The target is a DUF3006 domain-containing protein from Planococcus, possibly just one domain of it.

Target sequence: MKGILDRIEDDLYAVILVEEEGLELILPANRLPAGSTINSWFNIDAEDGQLAVTLDYETSFIKTKQAEEIMARLRKQKKGSRFKRE

Starting nanobody, numbered sequentially along the chain: QVQLQESGGGLVQTGGSLRLSCKASGRTSSILSTAWSRQAPGKQREFVASISSIRGSTYYSGSVKGRFTVSRDNAKETVYLQMNDLKPEDSAVYYCAAGDFVWSGGYLSWYEYWGRGTQVTVSS

Backbone model:
Amino acid sequence: MKGILDRIEDDLYAVILVEEEGLELILPANRLPAGSTINSWFNIDAEDGQLAVTLDYETSFIKTKQAEEIMARLRKQKKGSRFKRE
Amino acid sequence: QVQLQESGGGLVQTGGSLRLSCKASGRTSSILSTAWSRQAPGKQREFVASISSIRGSTYYSGSVKGRFTVSRDNAKETVYLQMNDLKPEDSAVYYCAAGDFVWSGGYLSWYEYWGRGTQVTVSS
């Protein structure tokens, strides 16, 4: 199951939005994998009968690239439409 | 490092009430949520209800919402499940579980600490 780091509350609690359920998972921020940032994606599983949260670098990379491409397209479209030639 | 002990189970007639207790001991400061689950013979373990220690938020399965109430007494390190309007399909062994996360879904496999269970039997 996949989720995205939405926010840190009170500098203590990480709030992860779980994609497939539309629900929040809250855990201590110190349980996040090293390298976690806001909008990092995670795989959320059970390992040895307990919650496991691991970075999903592939999903994080793909989602970041998609967002950059959308922003680049919007900037190019805005620039082109303002100075459009016949 | 956390031990959980359920109590309060028993035999009750349809429409009756019971109150279960889950007492925690050990390193209880690490607990962020306590969940109740149940398992009837031949069935899979089912999420029932949970309560967070952060803000006391509660979550219920659809099958018990409106009939069951989960609550917490921090001074006693005890979580309660008040079960009202009991039905034969509520008969099961009830377990409490504790984890260092808060989750409103039914993924019981994430909980690290479990009690030994208490039997609830609802007769017709």

The structures and effects on binding below are a prediction model's presumably reasonable guesses, and none has been measured.

## Mutant 1: R55L and V102L

With R55L in CDR2 and V102L in CDR3, the nanobody is predicted to bind far more weakly than the starting design. Originally, R55 forms a salt bridge with target E9, and V102 shares a backbone hydrogen bond with target I26. Leucine removes the charge at 55 and may support an extended backbone less well at 102, but the mutant has no reliable pose in which to check either idea.

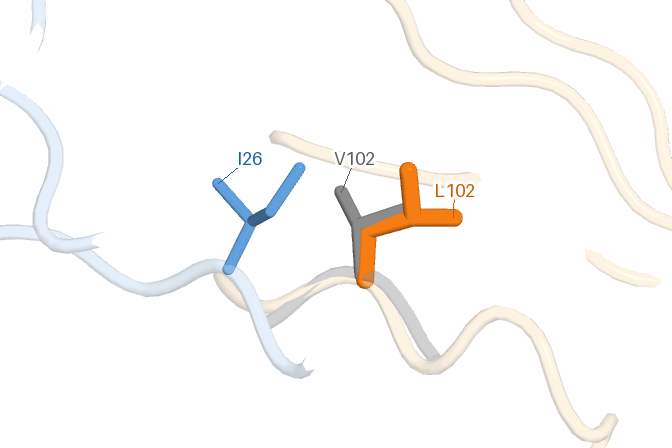
V102L beside target I26, with the old side chain in gray, the new one in orange and the target in blue. The close-ups each come from a single predicted structure, whose polar contacts are dashed; the text counts only contacts that most of the models share.

## Mutant 2: I54L and F101L

Pairing I54L in CDR2 with F101L in CDR3 is far inferior by the score. In the starting design, I54 rests against target Y13, and F101 against target L25 and L51. Both replacements are still hydrophobic, yet the model cannot place the binder with confidence, which suggests that shape matters at one or both sites.

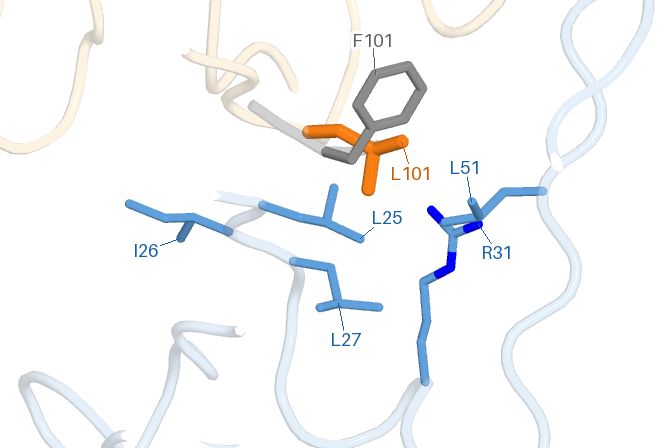
F101L among target L25, I26, L27, R31 and L51.

## Mutant 3: W110F and E112Q

The CDR3 pair W110F and E112Q is predicted to bind more tightly and becomes the running best. F110 keeps the tryptophan's contacts with target M1, I44, A46 and L51, including the backbone hydrogen bond to L51, and adds target D45. Q112 lies against target Q50, as the glutamate did.

Elsewhere, binder S104 gains hydrogen bonds to the backbone of target E24, W103 trades target E21 for M1, and Y107 loses its hydrogen bond to target E21. The smaller ring may let the loop settle better, although removing the charge at 112 could also contribute.

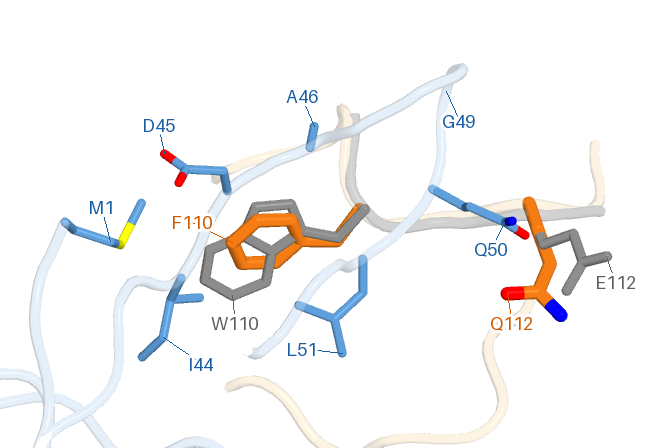
W110F and E112Q with target M1, I44, D45, A46, Q50 and L51.

## Mutant 4: R55N

On its own, R55N in CDR2 is predicted to bind more weakly than the new running best. The salt bridge with target E9 disappears, and the shorter, neutral asparagine finds no lasting partner. In this background, the charge pair appears to help.

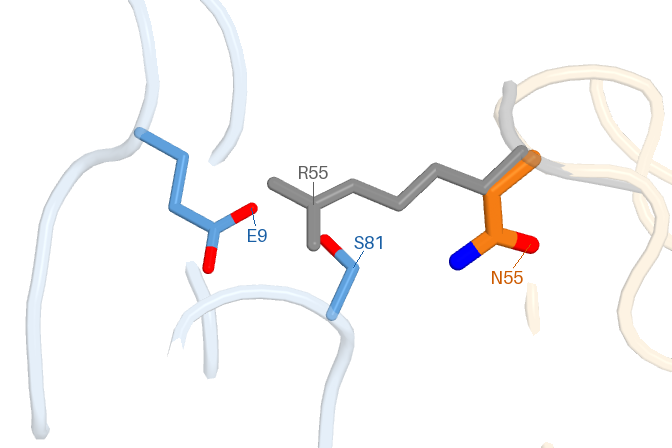
R55N with target E9 and S81.

## Mutant 5: I54A

By the score, the single CDR2 mutation I54A is far inferior. Alanine loses the isoleucine's contact with target Y13. In CDR3, V102 also stops packing against target I26, and Y107 leaves target A46. Hydrophobic bulk at 54 therefore seems to help seat more than its own loop.

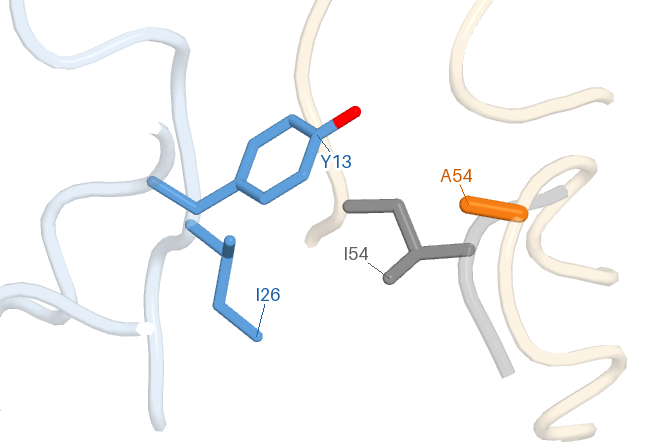
I54A near target Y13 and I26.

## Mutant 6: I54L, F101L and Y111R

I54L and F101L return alongside Y111R in CDR3, and the result is predicted to bind far more weakly. The first two alter the side chains that meet target Y13, L25 and L51, whereas binder Y111 only grazes target G49. No dependable pose emerges. The same happens in mutant 2, so the arginine need not be the cause.

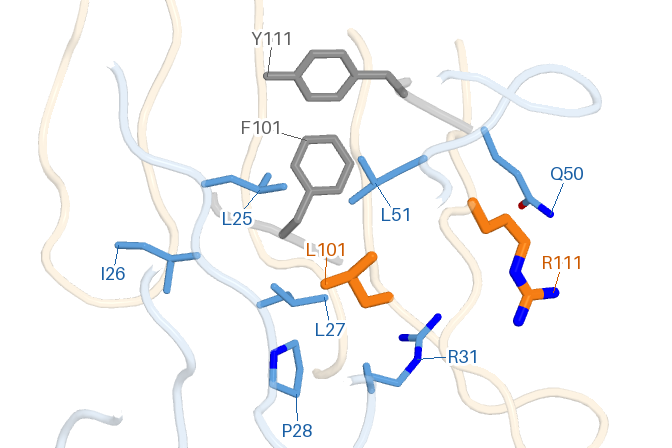
F101L and Y111R laid onto the earlier design's pose, near target L25, L27, R31, Q50 and L51.

## Mutant 7: G99A

G99A adds just a methyl group to CDR3, and the mutant is far inferior by the score. Neither residue has a steady contact with the target, but the loop's contacts shift: W103 loses target E24, Y107 trades target A46 for L23, and F110 loses target I44. Meanwhile, F101 gains target L27 and S109 forms a backbone hydrogen bond with target G49. The effect is presumably indirect, through loop shape.

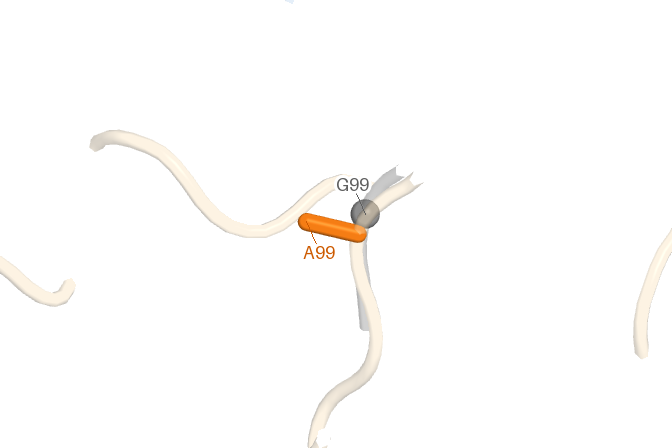
G99A, with no target residue close enough to be drawn.

## Mutant 8: D100R

Reversing a CDR3 charge with D100R gives a design predicted to bind far more weakly. D100 forms a salt bridge with target R31, so arginine would replace an attraction with two neighboring positive charges. Repulsion is a plausible explanation, though the modelled complex is too uncertain to show it.

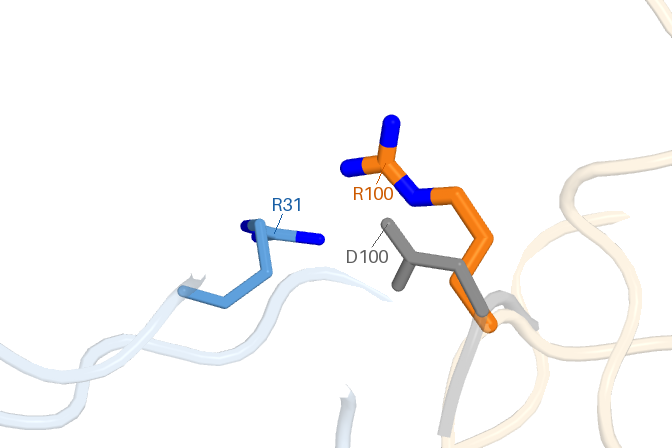
D100R beside target R31.

## Mutant 9: L32G and R55K

L32G in CDR1 plus R55K in CDR2 is far inferior by the score. Glycine removes the side chain that covers target Y13 and P28. Lysine keeps the charge that pairs with target E9, but changes its reach and geometry. The glycine is the more drastic change chemically, yet the binder's position is unresolved and neither mutation is isolated.

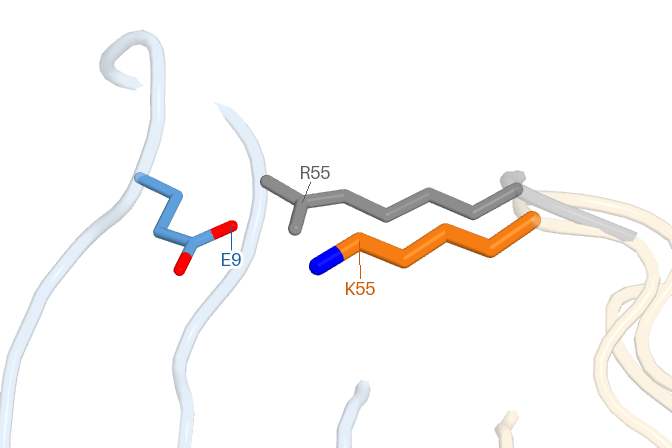
R55K beside target E9.

## Mutant 10: V102A and Y111F

The nanobody carrying V102A and Y111F, both in CDR3, is predicted to bind far more weakly. A102 keeps the backbone hydrogen bond with target I26 but loses the valine's packing against it. F111 brushes target G49 just as tyrosine does. Binder I54 picks up target I26, while Y107 loses target A46. The backbone bond alone may be insufficient at 102, although the missing hydroxyl at 111 could matter too.

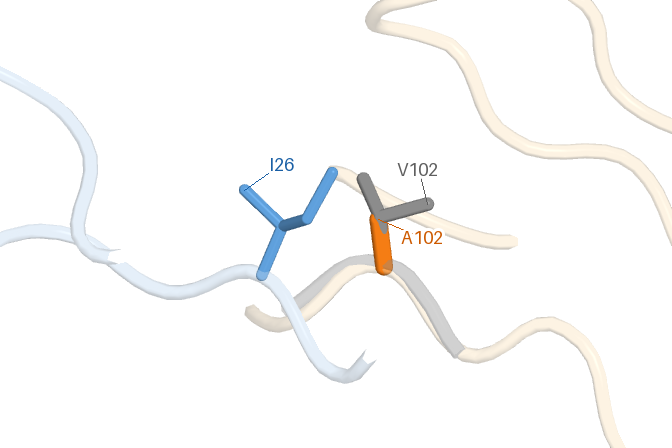
V102A beside target I26.

## Mutant 11: W103L and L108I

Together, the CDR3 mutations W103L and L108I are inferior by the score. W103 spreads across target M1, V18, L23, E24 and L25, of which leucine reaches only L23 and L25. Binder F110 also loses its backbone hydrogen bond to target L51. Position 108 makes no stable contact either way, so reduced coverage at 103 is the likelier explanation.

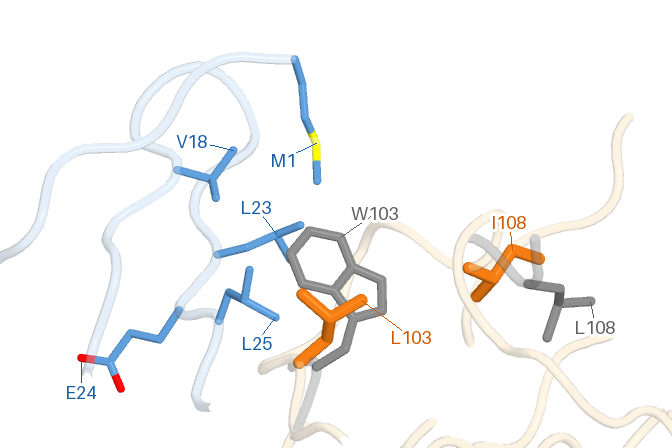
W103L and L108I with target M1, V18, L23, E24 and L25.

## Mutant 12: D100Q and F110Q

With D100Q and F110Q in CDR3, the design is predicted to bind far more weakly. Q100 only skims target P28 and R31, with no salt bridge. Q110 gives up the phenylalanine's whole patch and its backbone bond to target L51, barely reaching target G49. A neutral amide supplies neither a charge nor a broad nonpolar face, and new contacts from binder S104, S109 and Q112 apparently do not compensate.

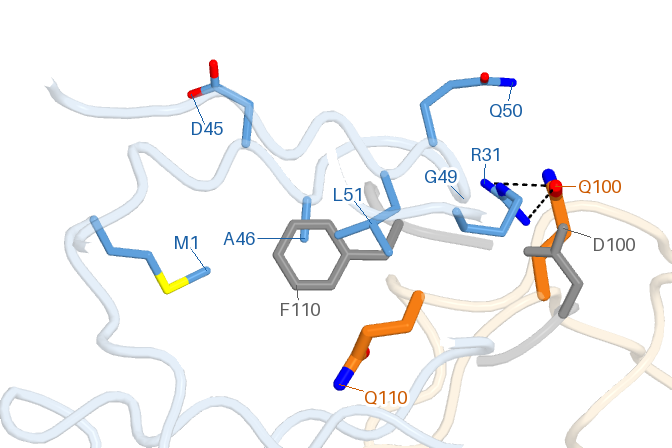
F110Q and D100Q with target M1, R31, A46, G49 and L51.

## Mutant 13: F110Y and Y111W

The aromatic swaps F110Y and Y111W in CDR3 prove far inferior by the score. Y110 retains only target A46 from the phenylalanine's contacts, and W111 stays at the fringe of target G49. Binder Y107 also loses target M1 and A46. The added hydroxyl may fit poorly in this largely nonpolar patch, or the bulkier neighbor may displace the loop.

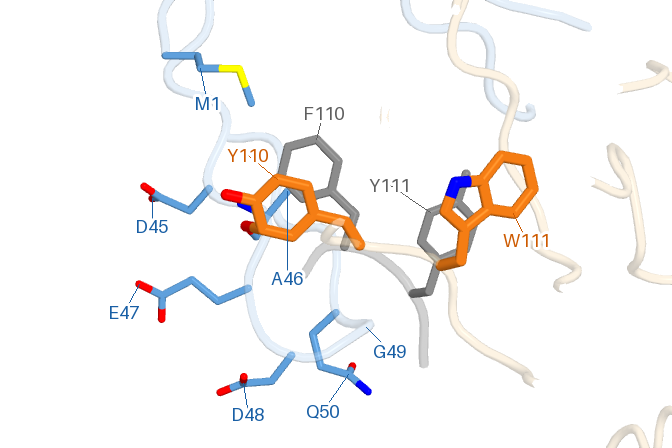
F110Y and Y111W near target M1, D45, A46, G49 and Q50.

## Mutant 14: S53L

S53L in CDR2 is predicted to bind more tightly, so it joins W110F and E112Q in the running best. Neither serine nor leucine holds a contact with the target. However, nearby binder R55 gains a salt bridge to target E24 alongside the one to E9. Leucine may be influencing how CDR2 presents its other side chains.

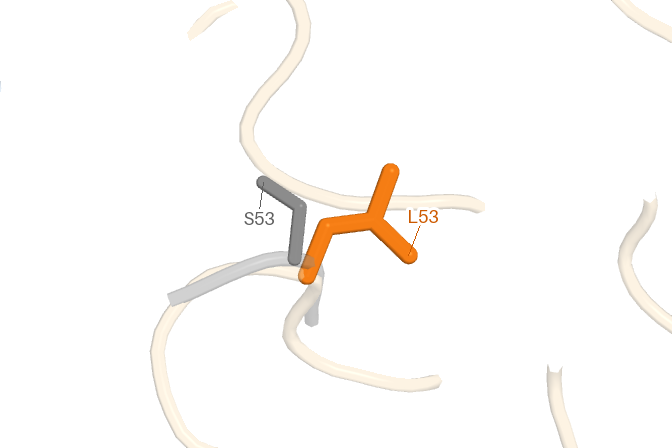
S53L, with no target residue near enough to appear.

## Mutant 15: D100L and G105Y

Combining D100L and G105Y in CDR3 is far inferior by the score. Leucine cannot form the salt bridge with target R31, and tyrosine adds a large ring where glycine lightly meets target L23. Lost charge pairing, crowding or reduced backbone freedom could each contribute, but there is no trustworthy pose to distinguish them.

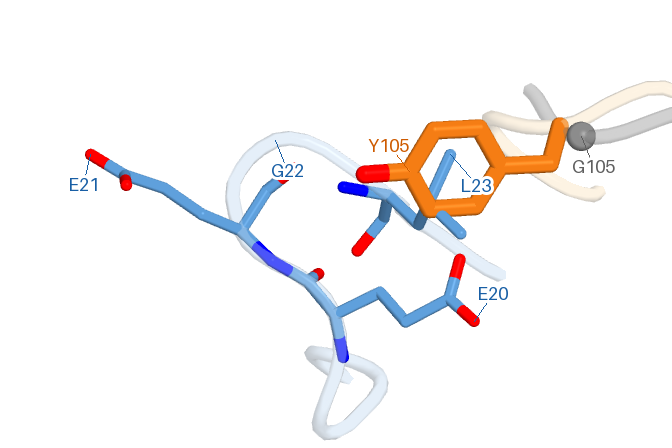
G105Y laid onto the earlier design's pose, beside target E20, E21, G22 and L23.

## Mutant 16: W103F and F110I

The CDR3 double mutant W103F and F110I is predicted to bind more weakly. F103 keeps target L23, E24 and L25 but loses M1 and V18, while I110 holds only target A46. Binder R55 also loses its bridge to target E24, and Q112 leaves target Q50. Both replacements are hydrophobic, so the loss probably reflects size and shape.

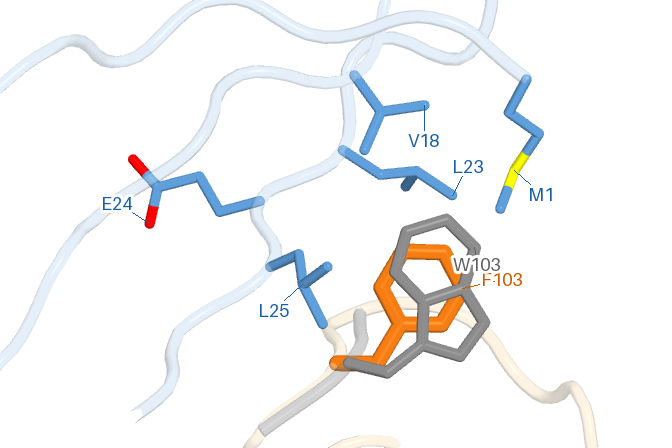
W103F with target M1, V18, L23, E24 and L25.

## Mutant 17: L32T and Y107V

L32T in CDR1 with Y107V in CDR3 comes out far inferior by the score. In the running best, L32 sits against target Y13 and P28, and Y107 against target M1 and A46. The shorter, beta-branched replacements may fail to reach these surfaces, though the model settles on no convincing arrangement.

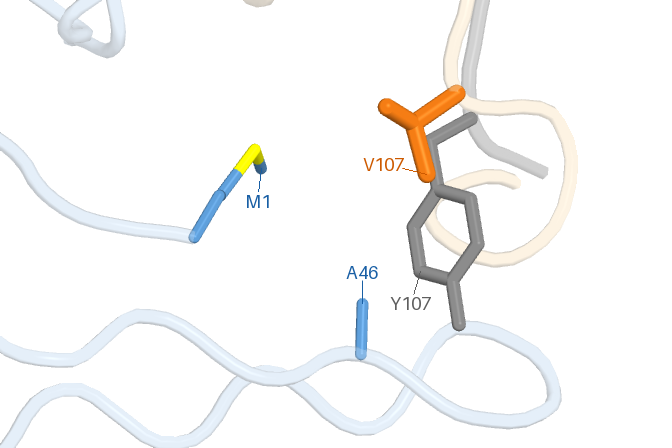
Y107V near target M1 and A46.

## Mutant 18: R55N, G99A and S109L

R55N in CDR2, combined with G99A and S109L in CDR3, is superior by the score, and all three enter the running best. N55 gives up the salt bridges with target E9 and E24, but also removes a positive charge close to target R7. A99 still has no steady contact, and position 109 goes from brushing target A46, G49 and Q50 to brushing M1.

Binder Y107 now packs against and hydrogen bonds to target E21, and S104 packs against target E24. In exchange, L32 loses target Y13 and F110 loses its backbone bond to target L51. These mixed changes do not clearly explain the gain. Since R55N and G99A are each unfavorable alone in an earlier background, their effects probably depend on S109L, S53L or each other.

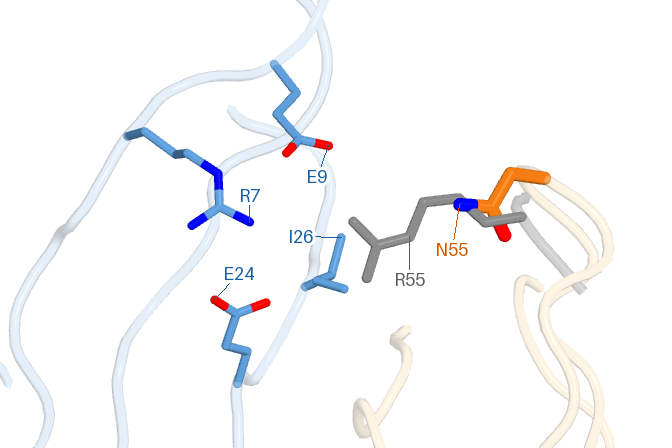
R55N with target R7, E9, E24 and I26.

## Mutant 19: D100I, F101H and F110W

With D100I, F101H and F110W in CDR3, the nanobody is predicted to bind far more weakly. D100 holds target R31 through a salt bridge and a backbone hydrogen bond, and isoleucine removes that charge. Histidine brings polarity to where F101 meets target L25 and L51. The pose is uncertain, but the starting design accommodates W110, making the other two mutations likelier causes.

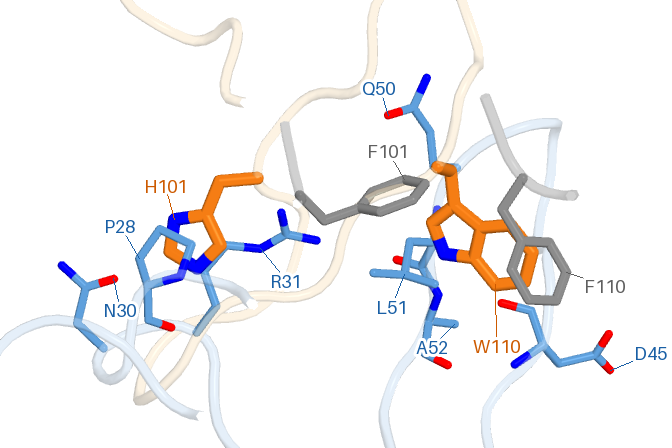
F110W and F101H laid onto the earlier design's pose, near target P28, R31, D45, Q50 and L51.

## What the predictions favor

The overall best is mutant 18, which carries S53L, R55N, G99A, S109L, W110F and E112Q. It has a confidently modelled interface and is predicted to bind far more tightly than the starting design.

Final sequence: QVQLQESGGGLVQTGGSLRLSCKASGRTSSILSTAWSRQAPGKQREFVASISLINGSTYYSGSVKGRFTVSRDNAKETVYLQMNDLKPEDSAVYYCAAADFVWSGGYLLFYQYWGRGTQVTVSS

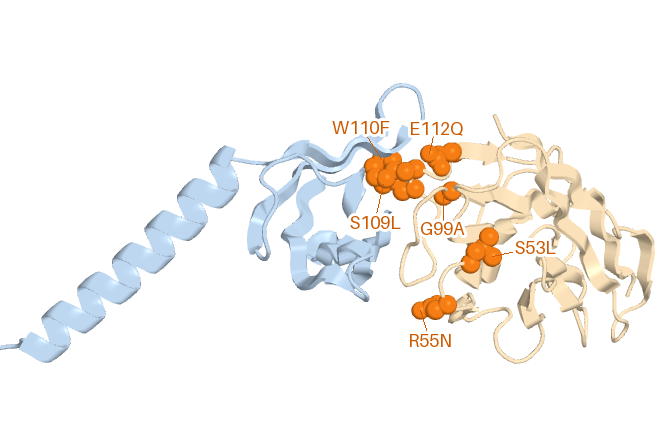
The final complex, with the target in pale blue, the binder in pale orange and the side chains that differ from the start as orange spheres.

The predictions favor a binder whose CDR3 covers the target's hydrophobic strand residues with well-fitted aromatic rings. F101 lies on target L25 and L51, W103 spans target M1, V18 and L23 through L25, and F110 meets target M1, I44 through A46 and L51. Binder Y107 adds packing and a hydrogen bond to target E21, while Q112 rests on target Q50.

Around those rings, the favored design has a negative charge at 100 for target R31, and backbone hydrogen bonds from V102 and S104 to target I26 and E24. It also keeps aliphatic bulk at 32, 54 and 102, against target P28, Y13 and I26 respectively. The salt bridges from binder position 55 are dispensable in the final combination.

The changes to avoid, with the caution that many appear only in combination, are removing or reversing the charge at 100, shrinking 32, 54, 102, 103 or 107, and putting polar or aliphatic side chains at 101 or 110. Binder positions 53, 99 and 109 hardly meet the target, and the predictions suggest judging them together with the rest of their loops.